Redesigning a minibinder for a putative pyridoxamine 5'-phosphate oxidase domain

A lone histidine sat beside valine, alanine and leucine side chains at the binding site of the target, a pyridoxamine 5'-phosphate oxidase putative domain-containing protein. The binder was a four-stranded miniprotein of 63 residues. All structures and binding changes described here were a computational model's predictions, not observations.

Target sequence: MDRDDRVETLSEAECLRLLGTVPLGRVVYTEHALPAVLPVAFRVAADGRLILALRAGTRVARALDGTVAAFQVDDFDRAGRCGWSVLVHGRAEVVRDAGERAALRSGGLRPWIPDPGPEYVAITPELVSGRRILPDAGEPAPEPALPGRRRA

Starting binder: RILDTQEFELKDKKGNSAKVKASLVEEDGSIYLVLDALNIRKKKDGSKEKFYSTIVIELRKSN

The two are predicted to dock like this:
Amino acid sequence: MDRDDRVETLSEAECLRLLGTVPLGRVVYTEHALPAVLPVAFRVAADGRLILALRAGTRVARALDGTVAAFQVDDFDRAGRCGWSVLVHGRAEVVRDAGERAALRSGGLRPWIPDPGPEYVAITPELVSGRRILPDAGEPAPEPALPGRRRA
Amino acid sequence: RILDTQEFELKDKKGNSAKVKASLVEEDGSIYLVLDALNIRKKKDGSKEKFYSTIVIELRKSN
């Protein structure tokens, strides 16, 4: 019985720092009683909330408002099969204050597909957890390096 | 191969919920996020309907 030594648990502080290093994540939410997943641009606000930028008029902002959702962010190097994944779980609310929305726009937080009038959704974290995935130590660099298989 | 599993719950405003098991899975040199959900739909008569669903997402290098 082995714990996978490739997997390290990240502290909350490390998770929050890592969330600041990439511009995109995936929101996981319920729409019509089914899970749905959407990649979105985001930032971590100074107060610790995750602020998602969505295109204007999207049903996603309305589906998220007043719900409990999750947000997942990762950065993996496929060549090494290592990286990290952070999961945030909490209540989602549309940002309604006009001053706050203006500050978010002037601060450069924009939807992945540009939109002049984005909607913003804030997720208040209730659970933050993360994992770092190290390269597989048991995977030999020459996977097809079958012994003696050389020289035609 | 399952590298990690975490659980959380999704809820909407209509009383619907989903208990989700989120797994990081490595297969053929790729990392996947697998979301296995037990969904609970609240019907108008107050009864509840349960059903399962699964979403698989390939995680790609972001840089």

Each round applied changes to the incumbent, the best binder so far. The changes came in groups, so their individual effects could only be inferred.

Round 1 combined p.Phe8Trp, p.Glu26Asp and p.Arg41Met. Phe8, on the binder's first strand, lay against target Val28, Ala70, Leu87 and His89, while Glu26 formed a salt bridge with target Arg6 and Arg41 touched target Ala33. The variant ranked far lower. Trp8 and Met41 kept the old partners, but Asp26 hardly reached Arg6, and binder Lys11 lost its backbone hydrogen bond to target Val68. The larger indole may have displaced the first strand.

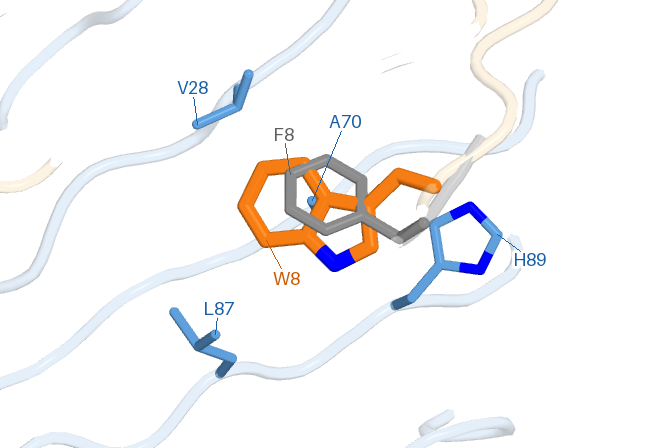
The p.Phe8Trp change beside target Val28, Ala70, Leu87 and His89, with the old side chain gray, the new one orange and target residues blue. Each close-up shows one of several predicted models, with close polar atoms joined by dashes; the description keeps to bonds found in a majority of the models.

Round 2 altered the third strand with p.Leu33Gln and p.Asn39Phe, where Leu33 rested on target Gln72 and Asn39 on target Pro35. Binding was predicted to be greatly impaired. The pose shifted, Gln33 only grazed the target, and Phe39 moved to target Ala33. A polar amide probably replaced leucine's packing poorly.

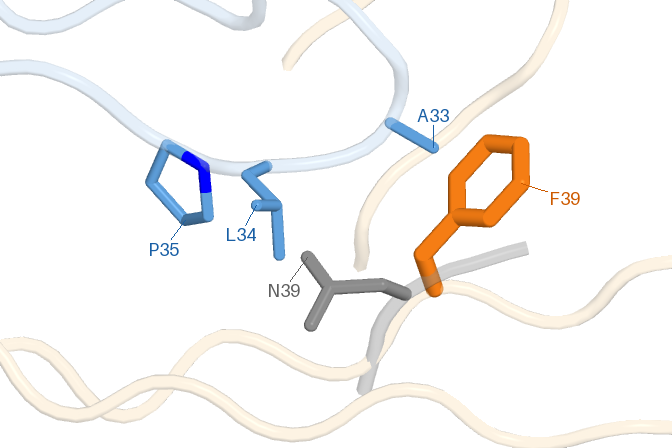
The p.Asn39Phe change with target Ala33, Leu34 and Pro35.

Round 3 tried p.Ala18Ser, p.Glu26Met and p.Asn39Gln. Ala18, on the second strand, skimmed target Thr30 and Pro35; Glu26 and Asn39 met target Arg6 and Pro35, respectively. This design underperformed badly in silico. Ser18 remained peripheral, neutral Met26 gave up the salt bridge, and Gln39 moved to target Ala33. Either lost contact could have contributed.

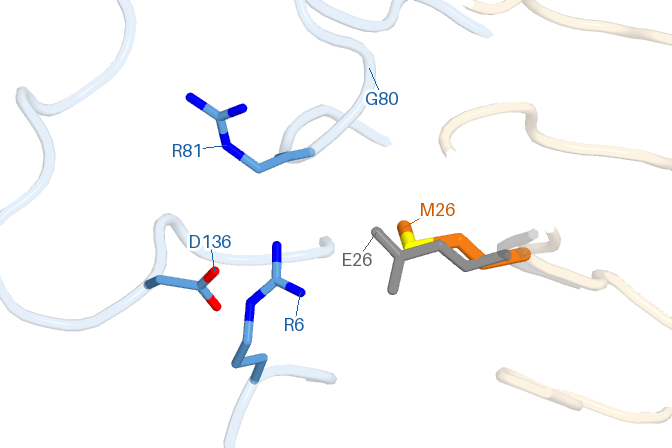
The p.Glu26Met change with target Arg6, Gly80, Arg81 and Asp136.

Round 4 paired p.Lys13Ser with p.Glu58Leu. Lys13, in a binder loop, touched target Asp65 and Gly66 and hydrogen-bonded to the Asp65 backbone; Glu58 brushed target Arg26. The ranking was essentially unchanged, and the starting design stayed. Ser13 lost the bond and Leu58 remained marginal, but binder Arg60 gained contacts with target Phe76 and Asp77, perhaps compensating.

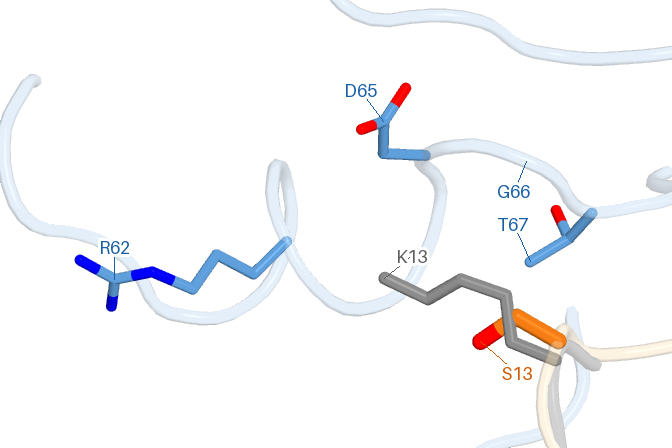
The p.Lys13Ser change with target Arg62, Asp65, Gly66 and Thr67.

Round 5 brought p.Lys11Leu, p.Lys13His and p.Glu58Pro. Lys11 lay against target Val68, paired backbone to backbone, while Lys13 and Glu58 had the contacts just described. The variant ranked higher and became the incumbent, carrying all three changes forward. Leu11 kept the pairing and plausibly offered valine a better nonpolar neighbor. His13 kept the Asp65 bond and leaned on target Thr67, while Pro58 barely met the target. Elsewhere, binder Ser30 gained a hydrogen bond to the target Ala79 backbone, and binder Ile31 reached target Ile133.

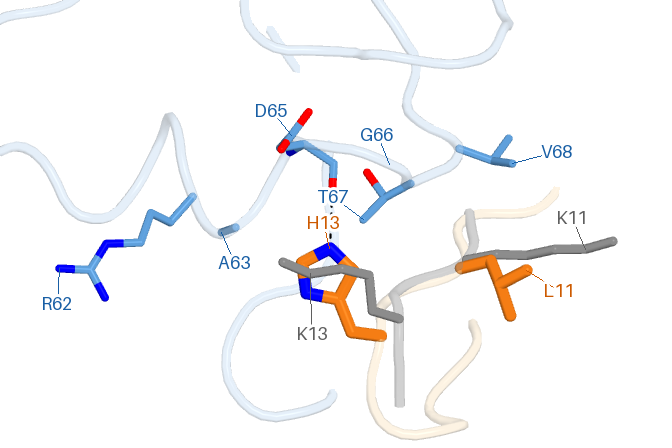
The p.Lys13His and p.Lys11Leu changes with target Arg62, Ala63 and Asp65 through Val68.

Round 6 tested p.Ser30Val, p.Asn39Leu and p.Arg60Lys. Ser30 and Arg60 both contacted target Ala79, and Asn39 still lay on target Pro35. By the model, this variant was less likely to bind. Lys60 retained its contact, but Val30 had no hydroxyl for the hydrogen bond and Leu39 moved to target Thr30 and Ala33. Those losses apparently outweighed gains elsewhere.

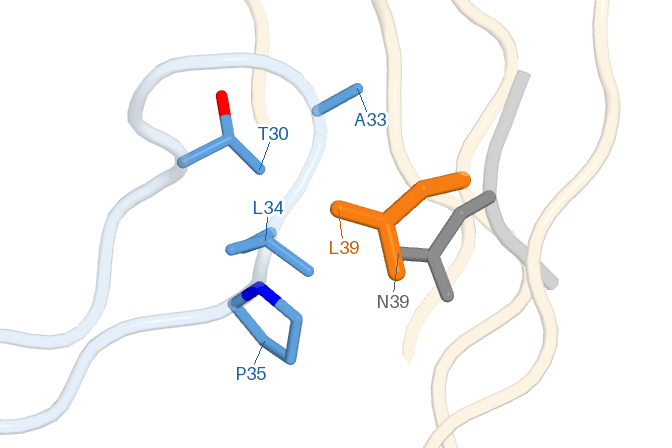
The p.Asn39Leu change with target Thr30, Ala33, Leu34 and Pro35.

Round 7 made p.Gln6Gly and p.Leu24Val. Gln6 touched target Leu87 and hydrogen-bonded to target Ser129; Leu24, on the second strand, lay against target Ser85 and Arg131. The pair ranked far below the incumbent. Gly6 offered almost no contact, Val24 met target Phe76 instead, and the salt bridges from binder Asp4 to target Arg131 and binder Glu26 to target Arg6 disappeared. Trimming both side chains may have unsettled this region.

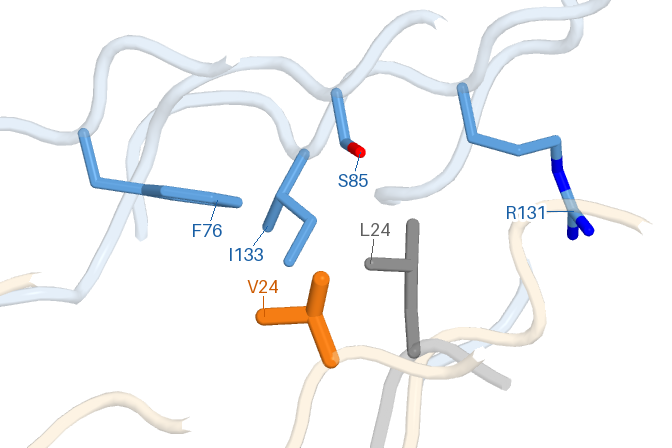
The p.Leu24Val change with target Phe76, Ser85, Arg131 and Ile133.

Round 8 replaced two leucines through p.Leu33Val and p.Leu59Phe. Leu33 contacted target Gln72, and Leu59, in the binder's tail, contacted target Asp74 and Phe76. Predicted binding fell sharply. The model could not place the binder reliably, leaving no contacts to explain why, though keeping both residues hydrophobic had not sufficed.

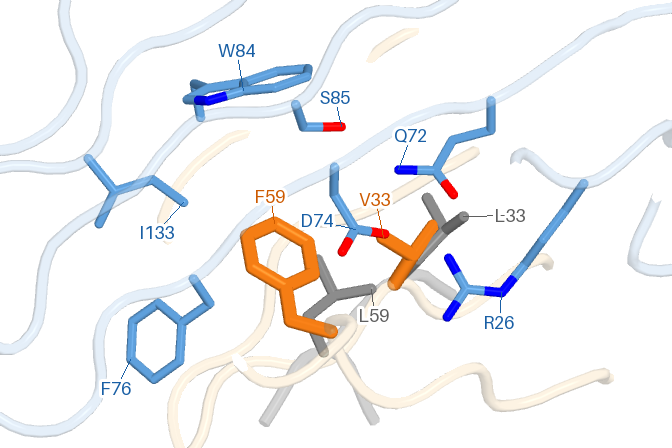
The p.Leu59Phe and p.Leu33Val changes amid target Arg26, Gln72, Asp74, Phe76, Ser85 and Ile133.

Round 9 joined p.Leu3Tyr to p.Arg60Glu, where Leu3 touched target Ile133 and Arg60 touched target Ala79. The result underperformed in silico. Tyr3 added contacts with target Asp4 and Val7 and a hydrogen bond to target Arg6. However, Glu60 left Ala79, and binder Ser30 and Ile31 lost their hydrogen bonds to the backbone of target Ala79 and Gly80. Charge reversal beside this aspartate-bearing target loop may have loosened it.

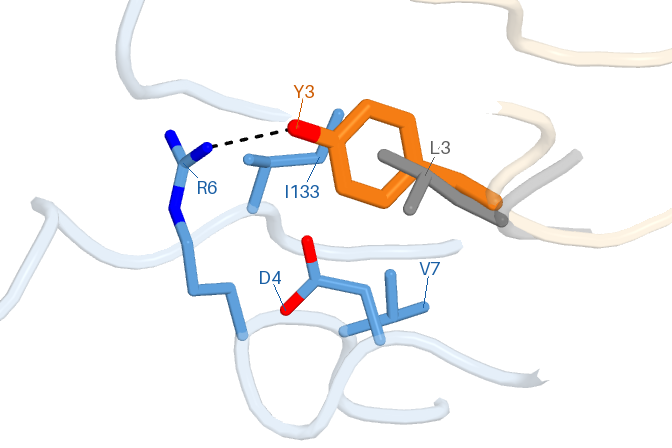
The p.Leu3Tyr change with target Asp4, Arg6, Val7 and Ile133.

Round 10 comprised p.Phe8His, p.Glu9Gln and p.Ile57Trp. Phe8 occupied the patch by target His89, Glu9 made a backbone hydrogen bond with that histidine, and Ile57, on the fourth strand, met target Arg26 and Val37. The variant ranked much lower, and its placement was uncertain. A more polar ring at 8 or crowding at 57 were possible causes.

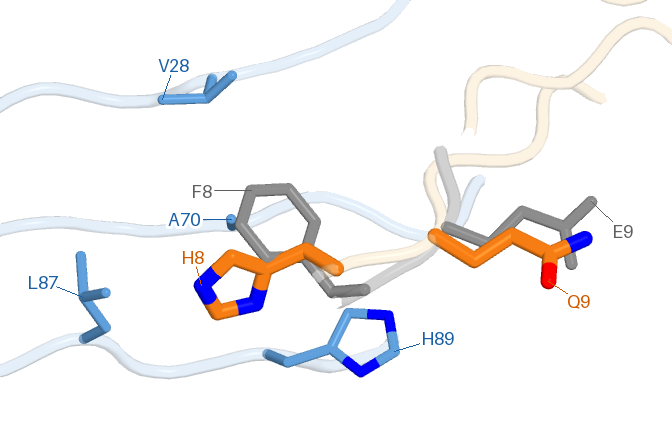
The p.Phe8His and p.Glu9Gln changes with target Val28, Ala70, Leu87 and His89.

Round 11 introduced p.His13Phe, p.Asn39Ile and p.Ser53Ile. His13 contacted target Asp65 and Thr67, Asn39 contacted target Pro35, and Ser53 grazed target Leu34 and Pro35. The model judged binding much less likely. No dependable complex emerged, so the cost could not be traced among the three nonpolar replacements.

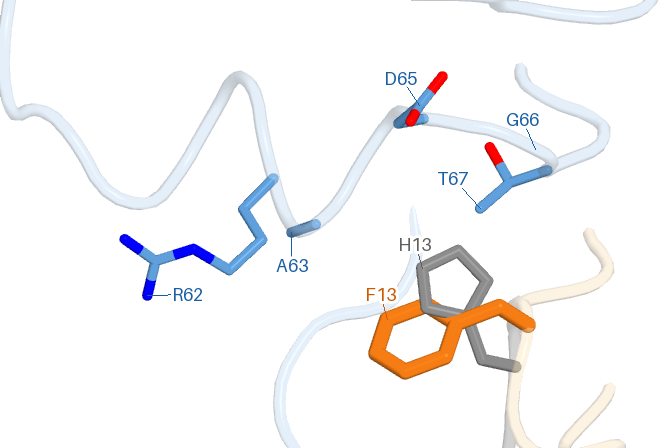
The p.His13Phe change with target Arg62, Ala63, Asp65, Gly66 and Thr67.

Round 12 applied p.Leu10Met, p.Gly29Tyr and p.Ser30Trp. Leu10 nestled among target Val28, Tyr29, Pro35 and Ala69, Gly29 skimmed target Gly80 and Arg81, and Ser30 bonded to target Ala79. The design underperformed by a wide margin in silico. Met10 kept only Val28 and Tyr29. Tyr29 of the binder reached target Arg81 and Pro142, but Trp30 found no stable partner and the Ile31 bond to target Gly80 vanished. The bulky rings probably disturbed the fit against this target loop.

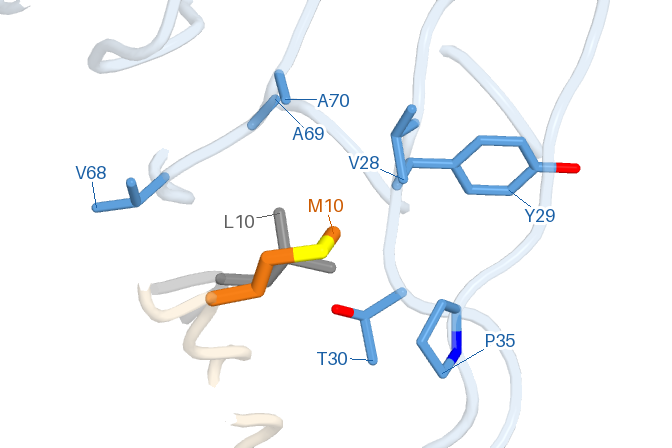
The p.Leu10Met change with target Val28, Tyr29, Thr30, Pro35 and Val68 through Ala70.

Round 13 grouped p.Asn39Met, p.Leu59Ile and p.Lys61Gly. Asn39 touched target Pro35, and Leu59 target Asp74 and Phe76. Lys61 formed a salt bridge with target Asp75 and hydrogen bonds to the backbone of target Phe76 and Arg78. The changes were predicted to impair binding severely, and no pose was trustworthy. Glycine could not supply the salt bridge, one plausible cause.

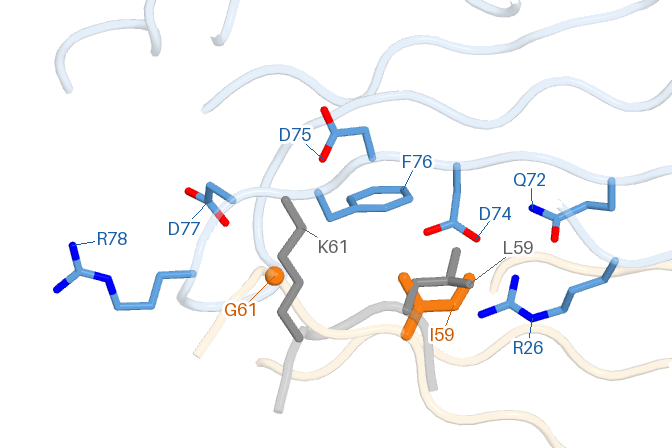
The p.Leu59Ile and p.Lys61Gly changes with target Arg26, Gln72 and Asp74 through Arg78.

Round 14 rewrote the first strand with p.Asp4Gln, p.Gln6Tyr and p.Phe8Gln. These positions held the salt bridge to target Arg131, the hydrogen bond to target Ser129 and the packing around target Leu87, respectively. The ranking dropped steeply. With the binding mode unresolved, the removal of a charge and of a nonpolar ring were only suspects.

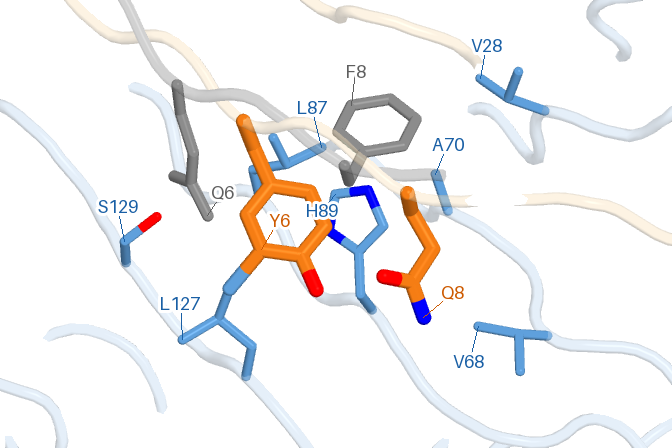
The p.Gln6Tyr and p.Phe8Gln changes amid target Val28, Ala70, Leu87, His89 and Ser129.

Round 15 combined p.Leu3Phe and p.Glu26Ser. Leu3 touched target Ile133, while Glu26 paired with target Arg6 but also sat near the like charge of target Asp136. This variant was far less likely to bind, by the model. Phe3 added target Val7, whereas Ser26 made no lasting contact. Losing the salt bridge seemingly cost more than relieving the repulsion saved.

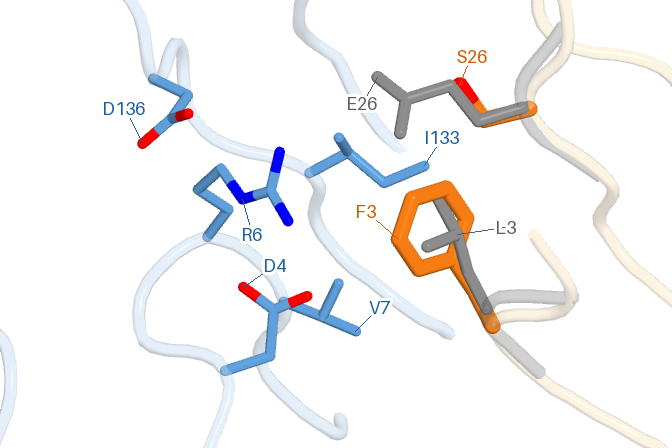
The p.Leu3Phe and p.Glu26Ser changes with target Asp4, Arg6, Val7, Ile133 and Asp136.

Round 16 tried p.Phe8Leu, p.Leu24Met and p.Ser30Asp. Phe8 covered the patch from target Val28 to His89, Leu24 met target Ser85 and Arg131, and Ser30 bonded to target Ala79. It ranked far lower. Leu8 fell short of Val28, and Met24 traded Ser85 for target Ile133. Asp30 gained a salt bridge to target Arg78, but the bonds to target Ala79 and Gly80 were lost, suggesting a poor exchange.

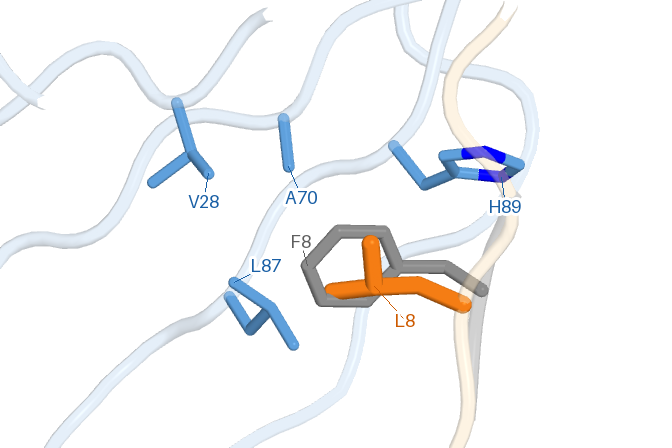
The p.Phe8Leu change with target Val28, Ala70, Leu87 and His89.

Round 17 paired p.His13Thr with p.Glu26Asp. His13 touched target Thr67 and bonded to target Asp65, and Glu26 engaged target Arg6. The variant outperformed the incumbent in silico and replaced it, with both changes kept. Thr13 settled on target Gly66 without the hydrogen bond. Asp26 held the salt bridge, unlike in round 1, though still near target Asp136, and binder Lys61 added packing against target Arg78. The contacts did not clearly explain the gain.

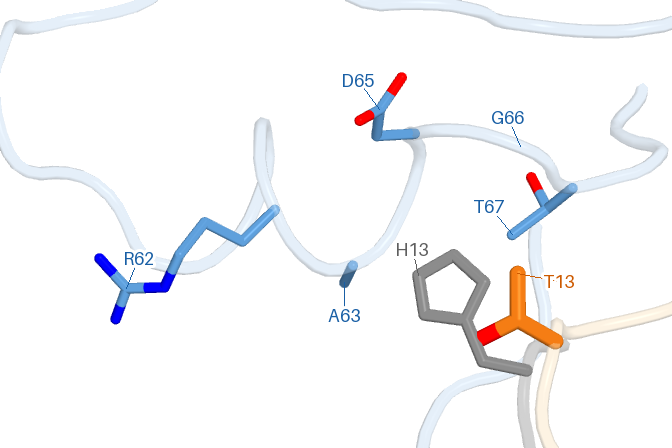
The p.His13Thr change with target Arg62, Ala63, Asp65, Gly66 and Thr67.

Round 18 made p.Arg1Met, p.Phe8Val and p.Asp12Glu. Arg1 lay near the like charge of target Arg6, Phe8 touched target Ala70, Leu87 and His89, and Asp12 brushed target Thr30 and Thr67. Predicted binding was greatly impaired, with no reliable placement. Valine may have been too small to cover the patch.

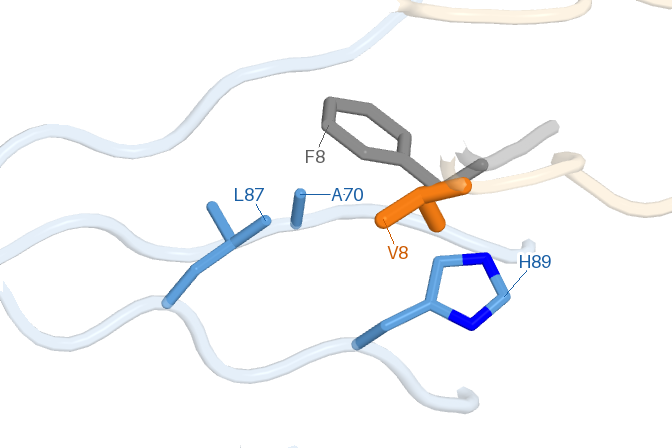
The p.Phe8Val variant laid onto the earlier design's pose, with target Ala70, Leu87 and His89.

The round 17 design was the overall best. It carried p.Lys11Leu, p.Lys13Thr, p.Glu26Asp and p.Glu58Pro, ranked far above the start, and had a confidently predicted interface.

Final binder: RILDTQEFELLDTKGNSAKVKASLVDEDGSIYLVLDALNIRKKKDGSKEKFYSTIVIPLRKSN

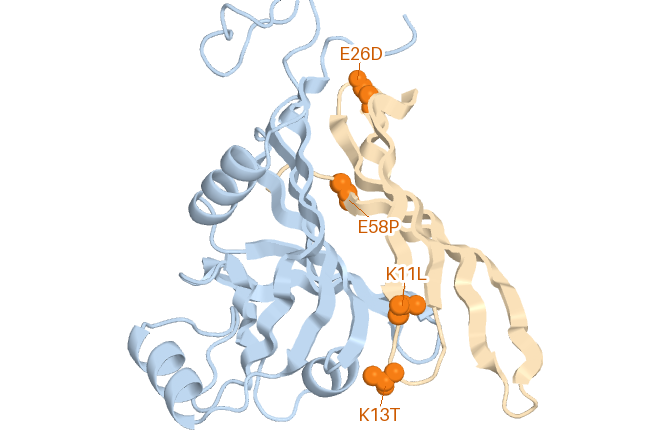
The final complex, with the target pale blue, the binder pale orange and side chains differing from the start as orange spheres.

The predictions favored a first strand paired with target Val68, with binder Leu11 alongside, Leu10 on target Val28, and Phe8 against target Ala70, Leu87 and His89. Every variant replacing Phe8 ranked far lower, although none changed it alone. Binder leucines at 24, 33 and 59 and isoleucines at 31, 55 and 57 supplied further nonpolar packing.

Around this packing, the model preferred acids at binder positions 4 and 26 for target Arg131 and Arg6, Gln6 for target Ser129, and Lys61 for target Asp75. It also favored small, polar Ser30 and the Ile31 backbone against the target's Ala79 and Gly80, and Asn39 against target Pro35. Binder positions 13 and 58 were more permissive. The predictions argued against neutralizing position 26, enlarging position 30, replacing Asn39, or adding contacts at the expense of the backbone hydrogen bonds.